The target is a ribosome hibernation promoting factor from Planctomycetota, possibly just one domain of it: MQVTVKGRHIGVNEELKRYCTEKASRLPRLYDRIRSVEVILDGREGLHTAEMLVHSDGSQPFVASEEHADAFAAVDLLMDKIEQQLRRHKERHRNRKHPPMDSGSGTAP

The starting binder is a nanobody: QLQLVESGGGLVQAGGSMRLSCAASRNIIIFYVGWHRQAPGKQRELVAKIYSGGTRYADSVKGRFTISRDNTKNTVYLQMNSLKVEDTAVYYCAAREIMRTEEYWGQGTQVTVSS

The site lies across the target's strands, where greasy I40, L53 and V63 sit among acidic E38, E51 and E67, with R8 on a nearby loop. All three nanobody binding loops, CDR1 to CDR3, reach this surface. Numbering runs sequentially along each chain rather than by an antibody scheme.

Every structure and change in binding here is computed, and none has been checked by measurement. Each trial starts from the working design, the best so far, and is compared with it.

Does G53W/I98D make the complex less stable? Yes, predicted stability falls. Binder G53 in CDR2 only grazes target K81, while I98 in CDR3 rests against target E51 and V63. The variant cannot be placed reliably, but a bulky tryptophan may crowd the interface, and aspartate would bring negative charge toward target E51.

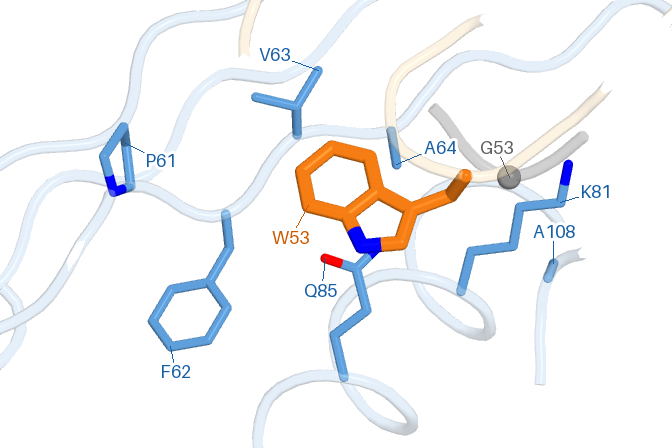
G53W is laid onto the earlier pose, with the old residue gray, the new one orange and target residues, including V63, A64 and K81, blue. The close-ups each come from a single predicted structure, whose polar contacts are dashed; the discussion ignores those that don't recur across predictions.

Does I29D/Y32R/Y51R undermine what the working design does well? Yes, it is predicted to bind less well. Originally, binder I29 touches target Q60 and P61, Y32 hydrogen-bonds to target E51, and both tyrosines lean on target S65. With all three replaced by charged residues, no dependable pose emerges to show which matters.

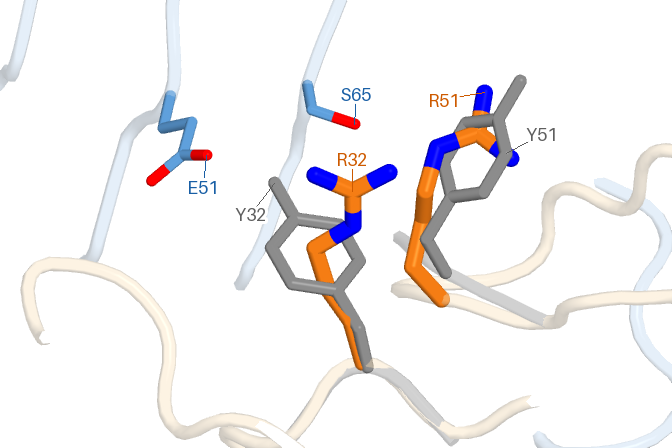
Y32R and Y51R are overlaid on the earlier pose beside target E51 and S65.

True or false: Y51F/T101D would favor binding. True, and the predicted gain is large. Without its hydroxyl, the binder's ring at 51 spreads from target S65 onto V63 and A64 too. In CDR3, T101 hardly reaches target R8, whereas D101 forms a salt bridge with it. Either change could explain the gain, and both carry forward.

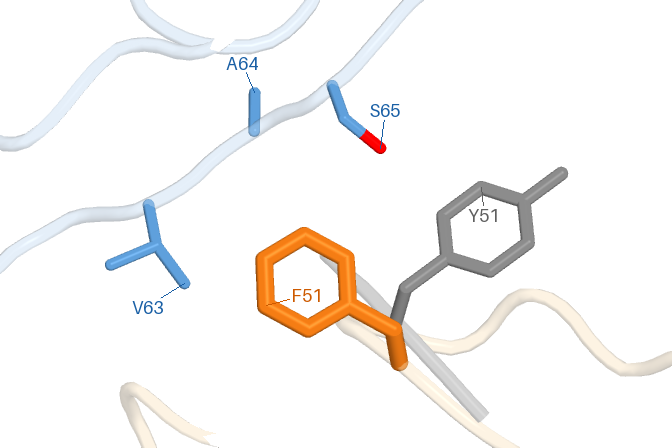
Y51F is shown with target V63, A64 and S65.

Does I30L/D101E loosen the association? Yes, the modelled complex is less stable. Binder L30 keeps the contact with target V63 and adds P61, but the pose shifts, and E101 touches target R8 without the salt bridge. Keeping a charge does not guarantee keeping its pairing.

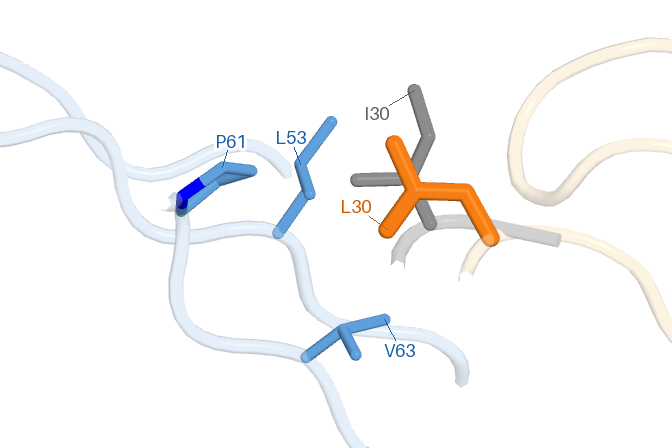
I30L appears beside target L53, P61 and V63.

Does I98Y/M99R undercut the working design? Yes, severely, according to the prediction. Binder I98 lies on target E51 and V63. M99 nestles among target E38, V39, I40, E51, M52 and L53, with backbone hydrogen bonds to R8 and E51. The variant has no trustworthy pose; a broad ring and a charged group may fit this partly greasy patch poorly.

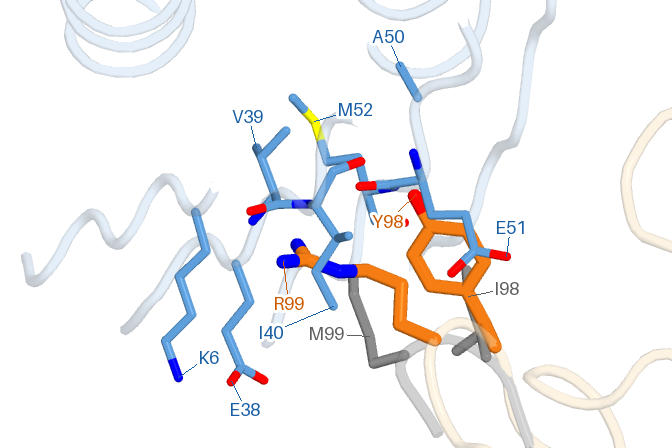
M99R and I98Y are superimposed on the earlier pose near target E38, I40 and E51.

True or false: Y32F/M99E would strengthen binding. False; predicted binding is far weaker. Phenylalanine lacks the hydroxyl of binder Y32, a residue that hydrogen-bonds to target E51 and S65. Glutamate at 99 would sit near target E38 and E51, inviting repulsion. Both explanations are inferences, since the variant's placement is uncertain.

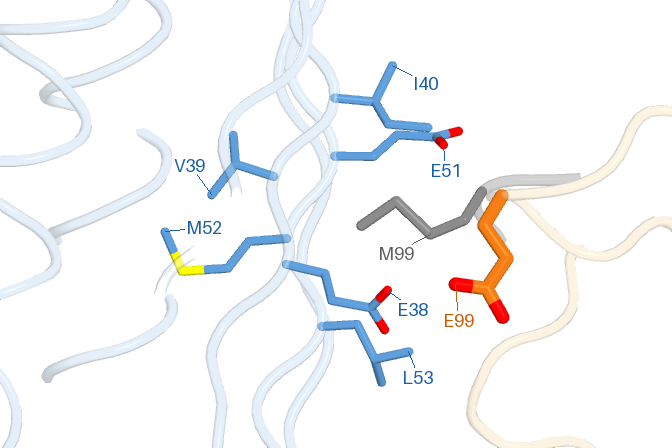
M99E is laid onto the earlier pose among target E38, I40, E51 and L53.

Does I29F/F51V/I98V destabilize the complex? Yes, computed stability drops sharply. Binder position 29, beside target Q60, grows, while F51 and I98, which both cover target V63, shrink. No reliable pose results, though the valines may be too short to preserve that packing.

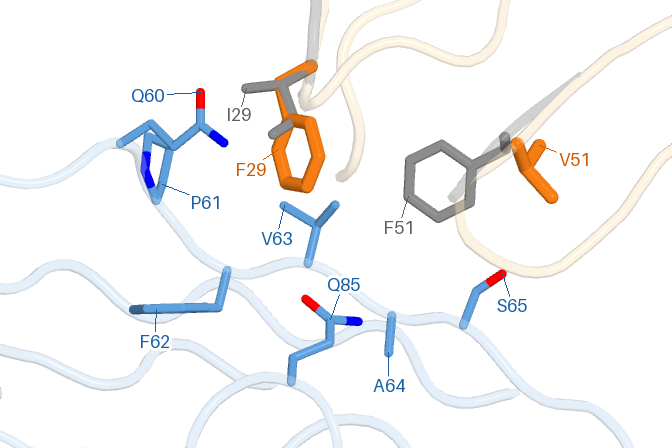
F51V and I29F are overlaid on the earlier pose along target Q60 to S65.

Does I30L/Y32T/M99Y erode the working design's strengths? Yes, it is predicted to fare far worse. Binder I30 touches target V63, and Y32 bonds to target E51 and S65. Threonine probably cannot reach as far, and a rigid tyrosine may not fit where flexible M99 does. The new contacts are too uncertain to tell.

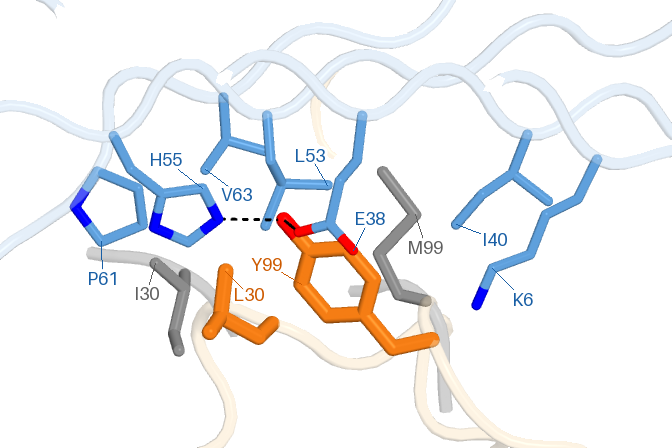
M99Y and I30L are shown near target I40, L53, P61 and V63.

True or false: I30N/Y32R/R100K would favor binding. True; predicted binding improves, and all three carry forward. The pose shifts. Binder R32 trades tyrosine's bond to target E51 for a salt bridge with E67, still bonding to S65. Binder N30 stays against target V63, and K100 gains a backbone hydrogen bond to target R8.

CDR2 rearranges too: its K49 pairs with target E67, its F51 moves from target V63, A64 and S65 onto E67, and its S52 bonds to the backbone of target S65. Y32R also appears in the unsuccessful second trial, so its surroundings seem to matter.

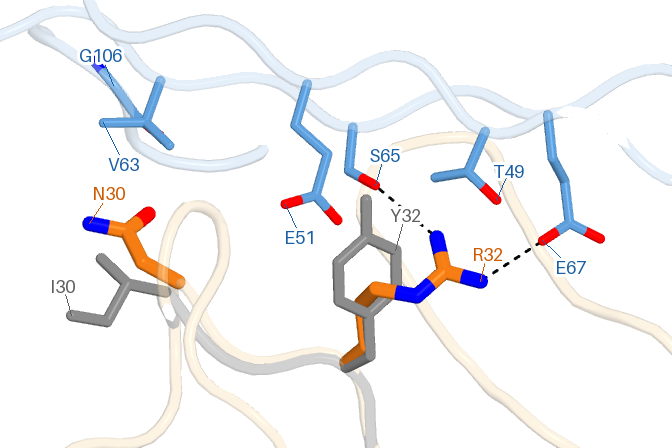
Y32R and I30N are shown near target E51, V63, S65 and E67, with the old binder laid onto the new pose.

Does R56H/I98V make the association less stable? Yes, in the prediction it does. Binder R56 has a salt bridge with target E67, while histidine finds no lasting partner. Binder V98 keeps target E51 and V63 but loses A64 and S65, as might follow from being one carbon smaller.

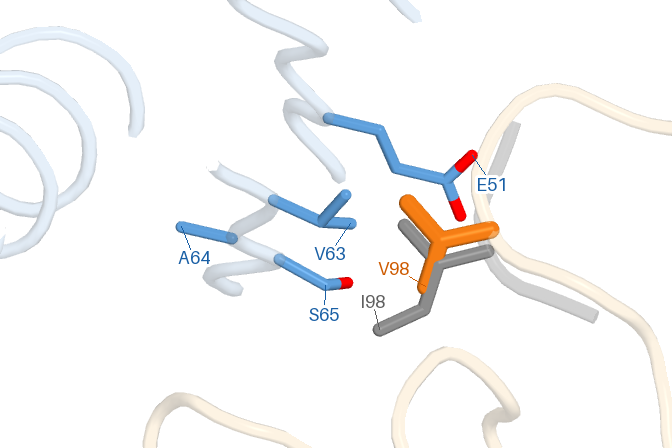
I98V appears with target E51, V63, A64 and S65.

Does S52R/K100G undermine the working design? Yes, the predicted loss is large. Binder S52 hydrogen-bonds to the backbone of target S65, whereas the long arginine merely brushes target V63, K81 and Q85. Neighboring binder G53 loses its backbone bond as well. G100 retains the bond to target R8, which casts suspicion on S52R without isolating it.

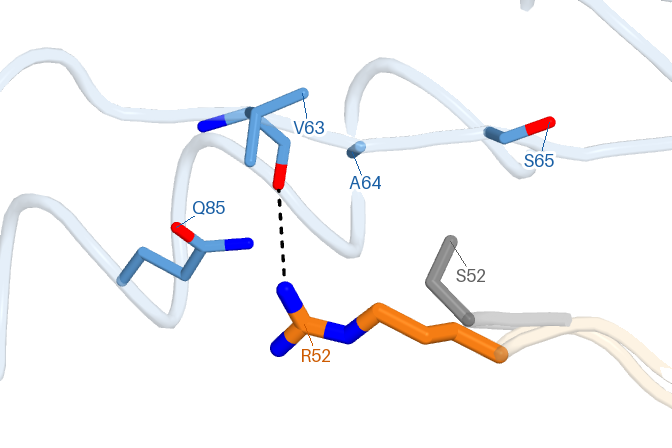
S52R is drawn beside target V63, A64, S65 and Q85.

True or false: G53Y/I98R would help binding. False; binding is expected to be much weaker. Binder G53 bonds backbone to backbone with target S65, and I98 covers target E51 and V63 to S65. The variant has no convincing pose, but both larger side chains could obstruct this close approach.

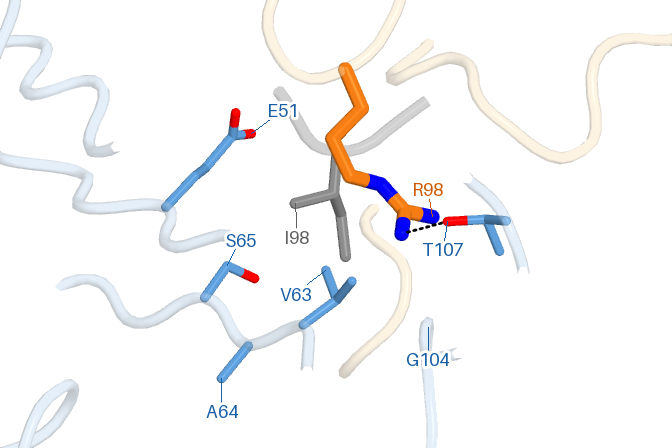
I98R is shown near target E51, V63, A64 and S65.

Does F51Y/G53T weaken the association? Yes, modelled stability falls a long way. Either ring at binder 51 rests on target E67. Binder T53 gains a hydrogen bond to target E66 and touches K81, but loses glycine's backbone pairing with S65. The new contacts may be a poor exchange, though the added tyrosine hydroxyl could also contribute.

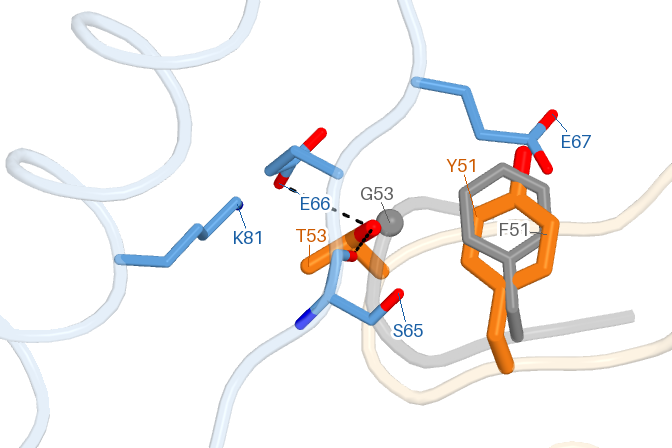
G53T and F51Y appear with target S65, E66, E67 and K81.

Does I29D/M99G/K100R set the working design back? Yes, predicted binding declines. Binder 29 has no steady contact before or after, and 100 keeps its backbone bond to target R8. G99 still bonds to target E51 but gives up all of methionine's packing around target I40 and L53, the likeliest cost.

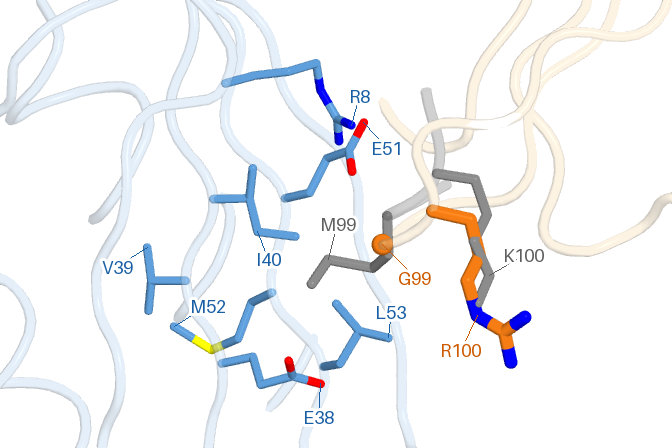
M99G and K100R are drawn with target R8, I40, E51 and L53.

True or false: F51I/D101Q would favor binding. True; computed binding improves, and both replacements join the working design. Binder I51 stays on target E67, while S52 settles against target A64 and S65 and takes over the backbone pairing from G53. The smaller isoleucine may allow that fit. Yet Q101 scarcely touches target R8, giving up the salt bridge, and binder R56 loses its bridge to target E67, so the contacts only partly explain the gain.

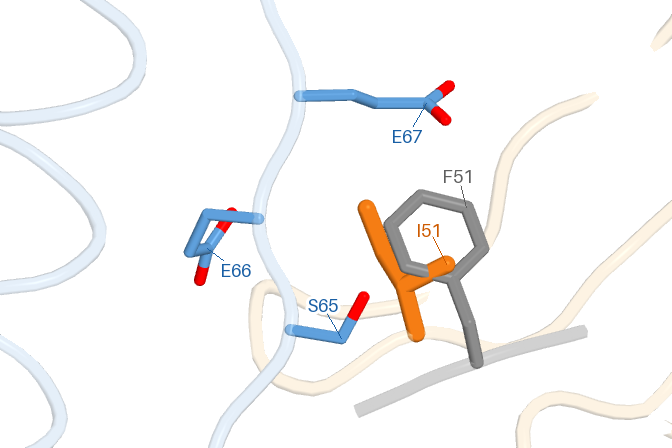
F51I is shown beside target S65, E66 and E67.

Does R32S/I51F make the complex less stable? Yes, predicted stability decreases. Serine loses binder R32's hydrogen bond to target S65 and its salt bridge with E67. Binder F51 spreads across target S65 to E67, but the backbone pairing moves from binder S52 back to G53. The broader ring contact apparently does not cover the losses.

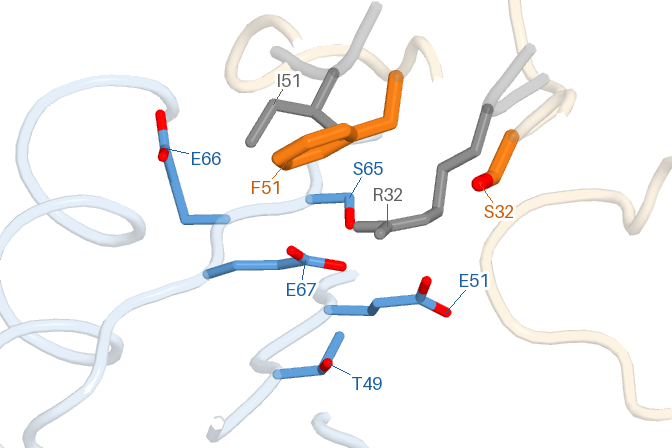
I51F and R32S appear near target E51, S65, E66 and E67.

Does G53D/R96K undermine what the working design does well? Yes, by a wide predicted margin. Binder K96 preserves arginine's salt bridge with target E51, and D53 swaps a backbone bond to target E66 for a bridge with R88. However, the pose shifts, and binder R32 and I51 both let go of target E67. The new charge pair may draw the binder out of a better position.

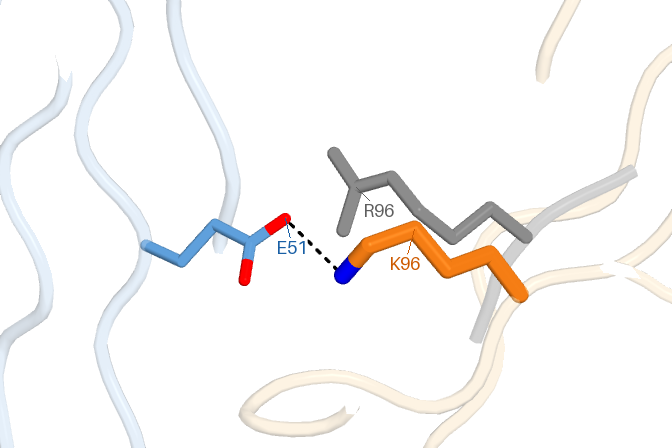
R96K is shown with target E51.

The best design overall comes from the F51I/D101Q trial. It differs from the start by I30N/Y32R/Y51I/R100K/T101Q and is predicted to bind far better, with a confidently modelled interface.

Its sequence is: QLQLVESGGGLVQAGGSMRLSCAASRNIINFRVGWHRQAPGKQRELVAKIISGGTRYADSVKGRFTISRDNTKNTVYLQMNSLKVEDTAVYYCAAREIMKQEEYWGQGTQVTVSS

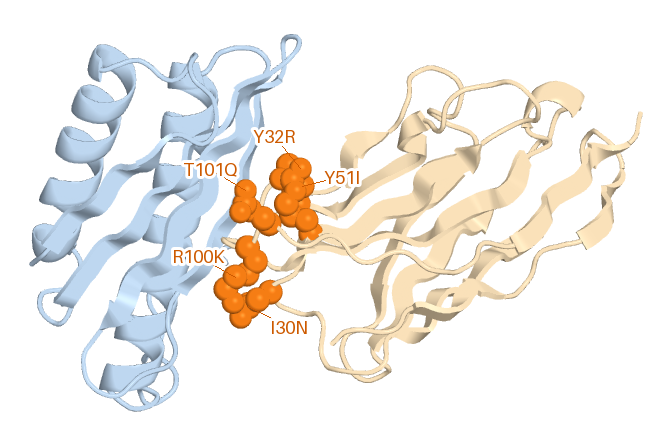
The whole final complex is shown with the target pale blue, the binder pale orange and side chains that differ from the start as orange spheres.

What does this target want? Every trial combines replacements, so preferences at single positions are inferences. In CDR3, the predictions favor hydrophobic I98 across target V63 to S65, flexible M99 against target I40 and L53, and positive R96 paired with target E51. In CDR1, they favor R32, long enough to reach target S65 and E67, with binder K49 supplying another positive partner for E67.

In CDR2, they favor hydrophobic isoleucine at 51 followed by small S52 and G53, which let the binder's backbone meet the target strand. Polar N30 is acceptable beside target V63, and a salt bridge from binder 101 to target R8 appears dispensable.

The predictions argue against adding bulk at binder 52 or 53, and against charging, shrinking or placing rings at 98 or 99. Every variant that alters one of those positions is predicted to bind less well, even when it picks up a new hydrogen bond or salt bridge.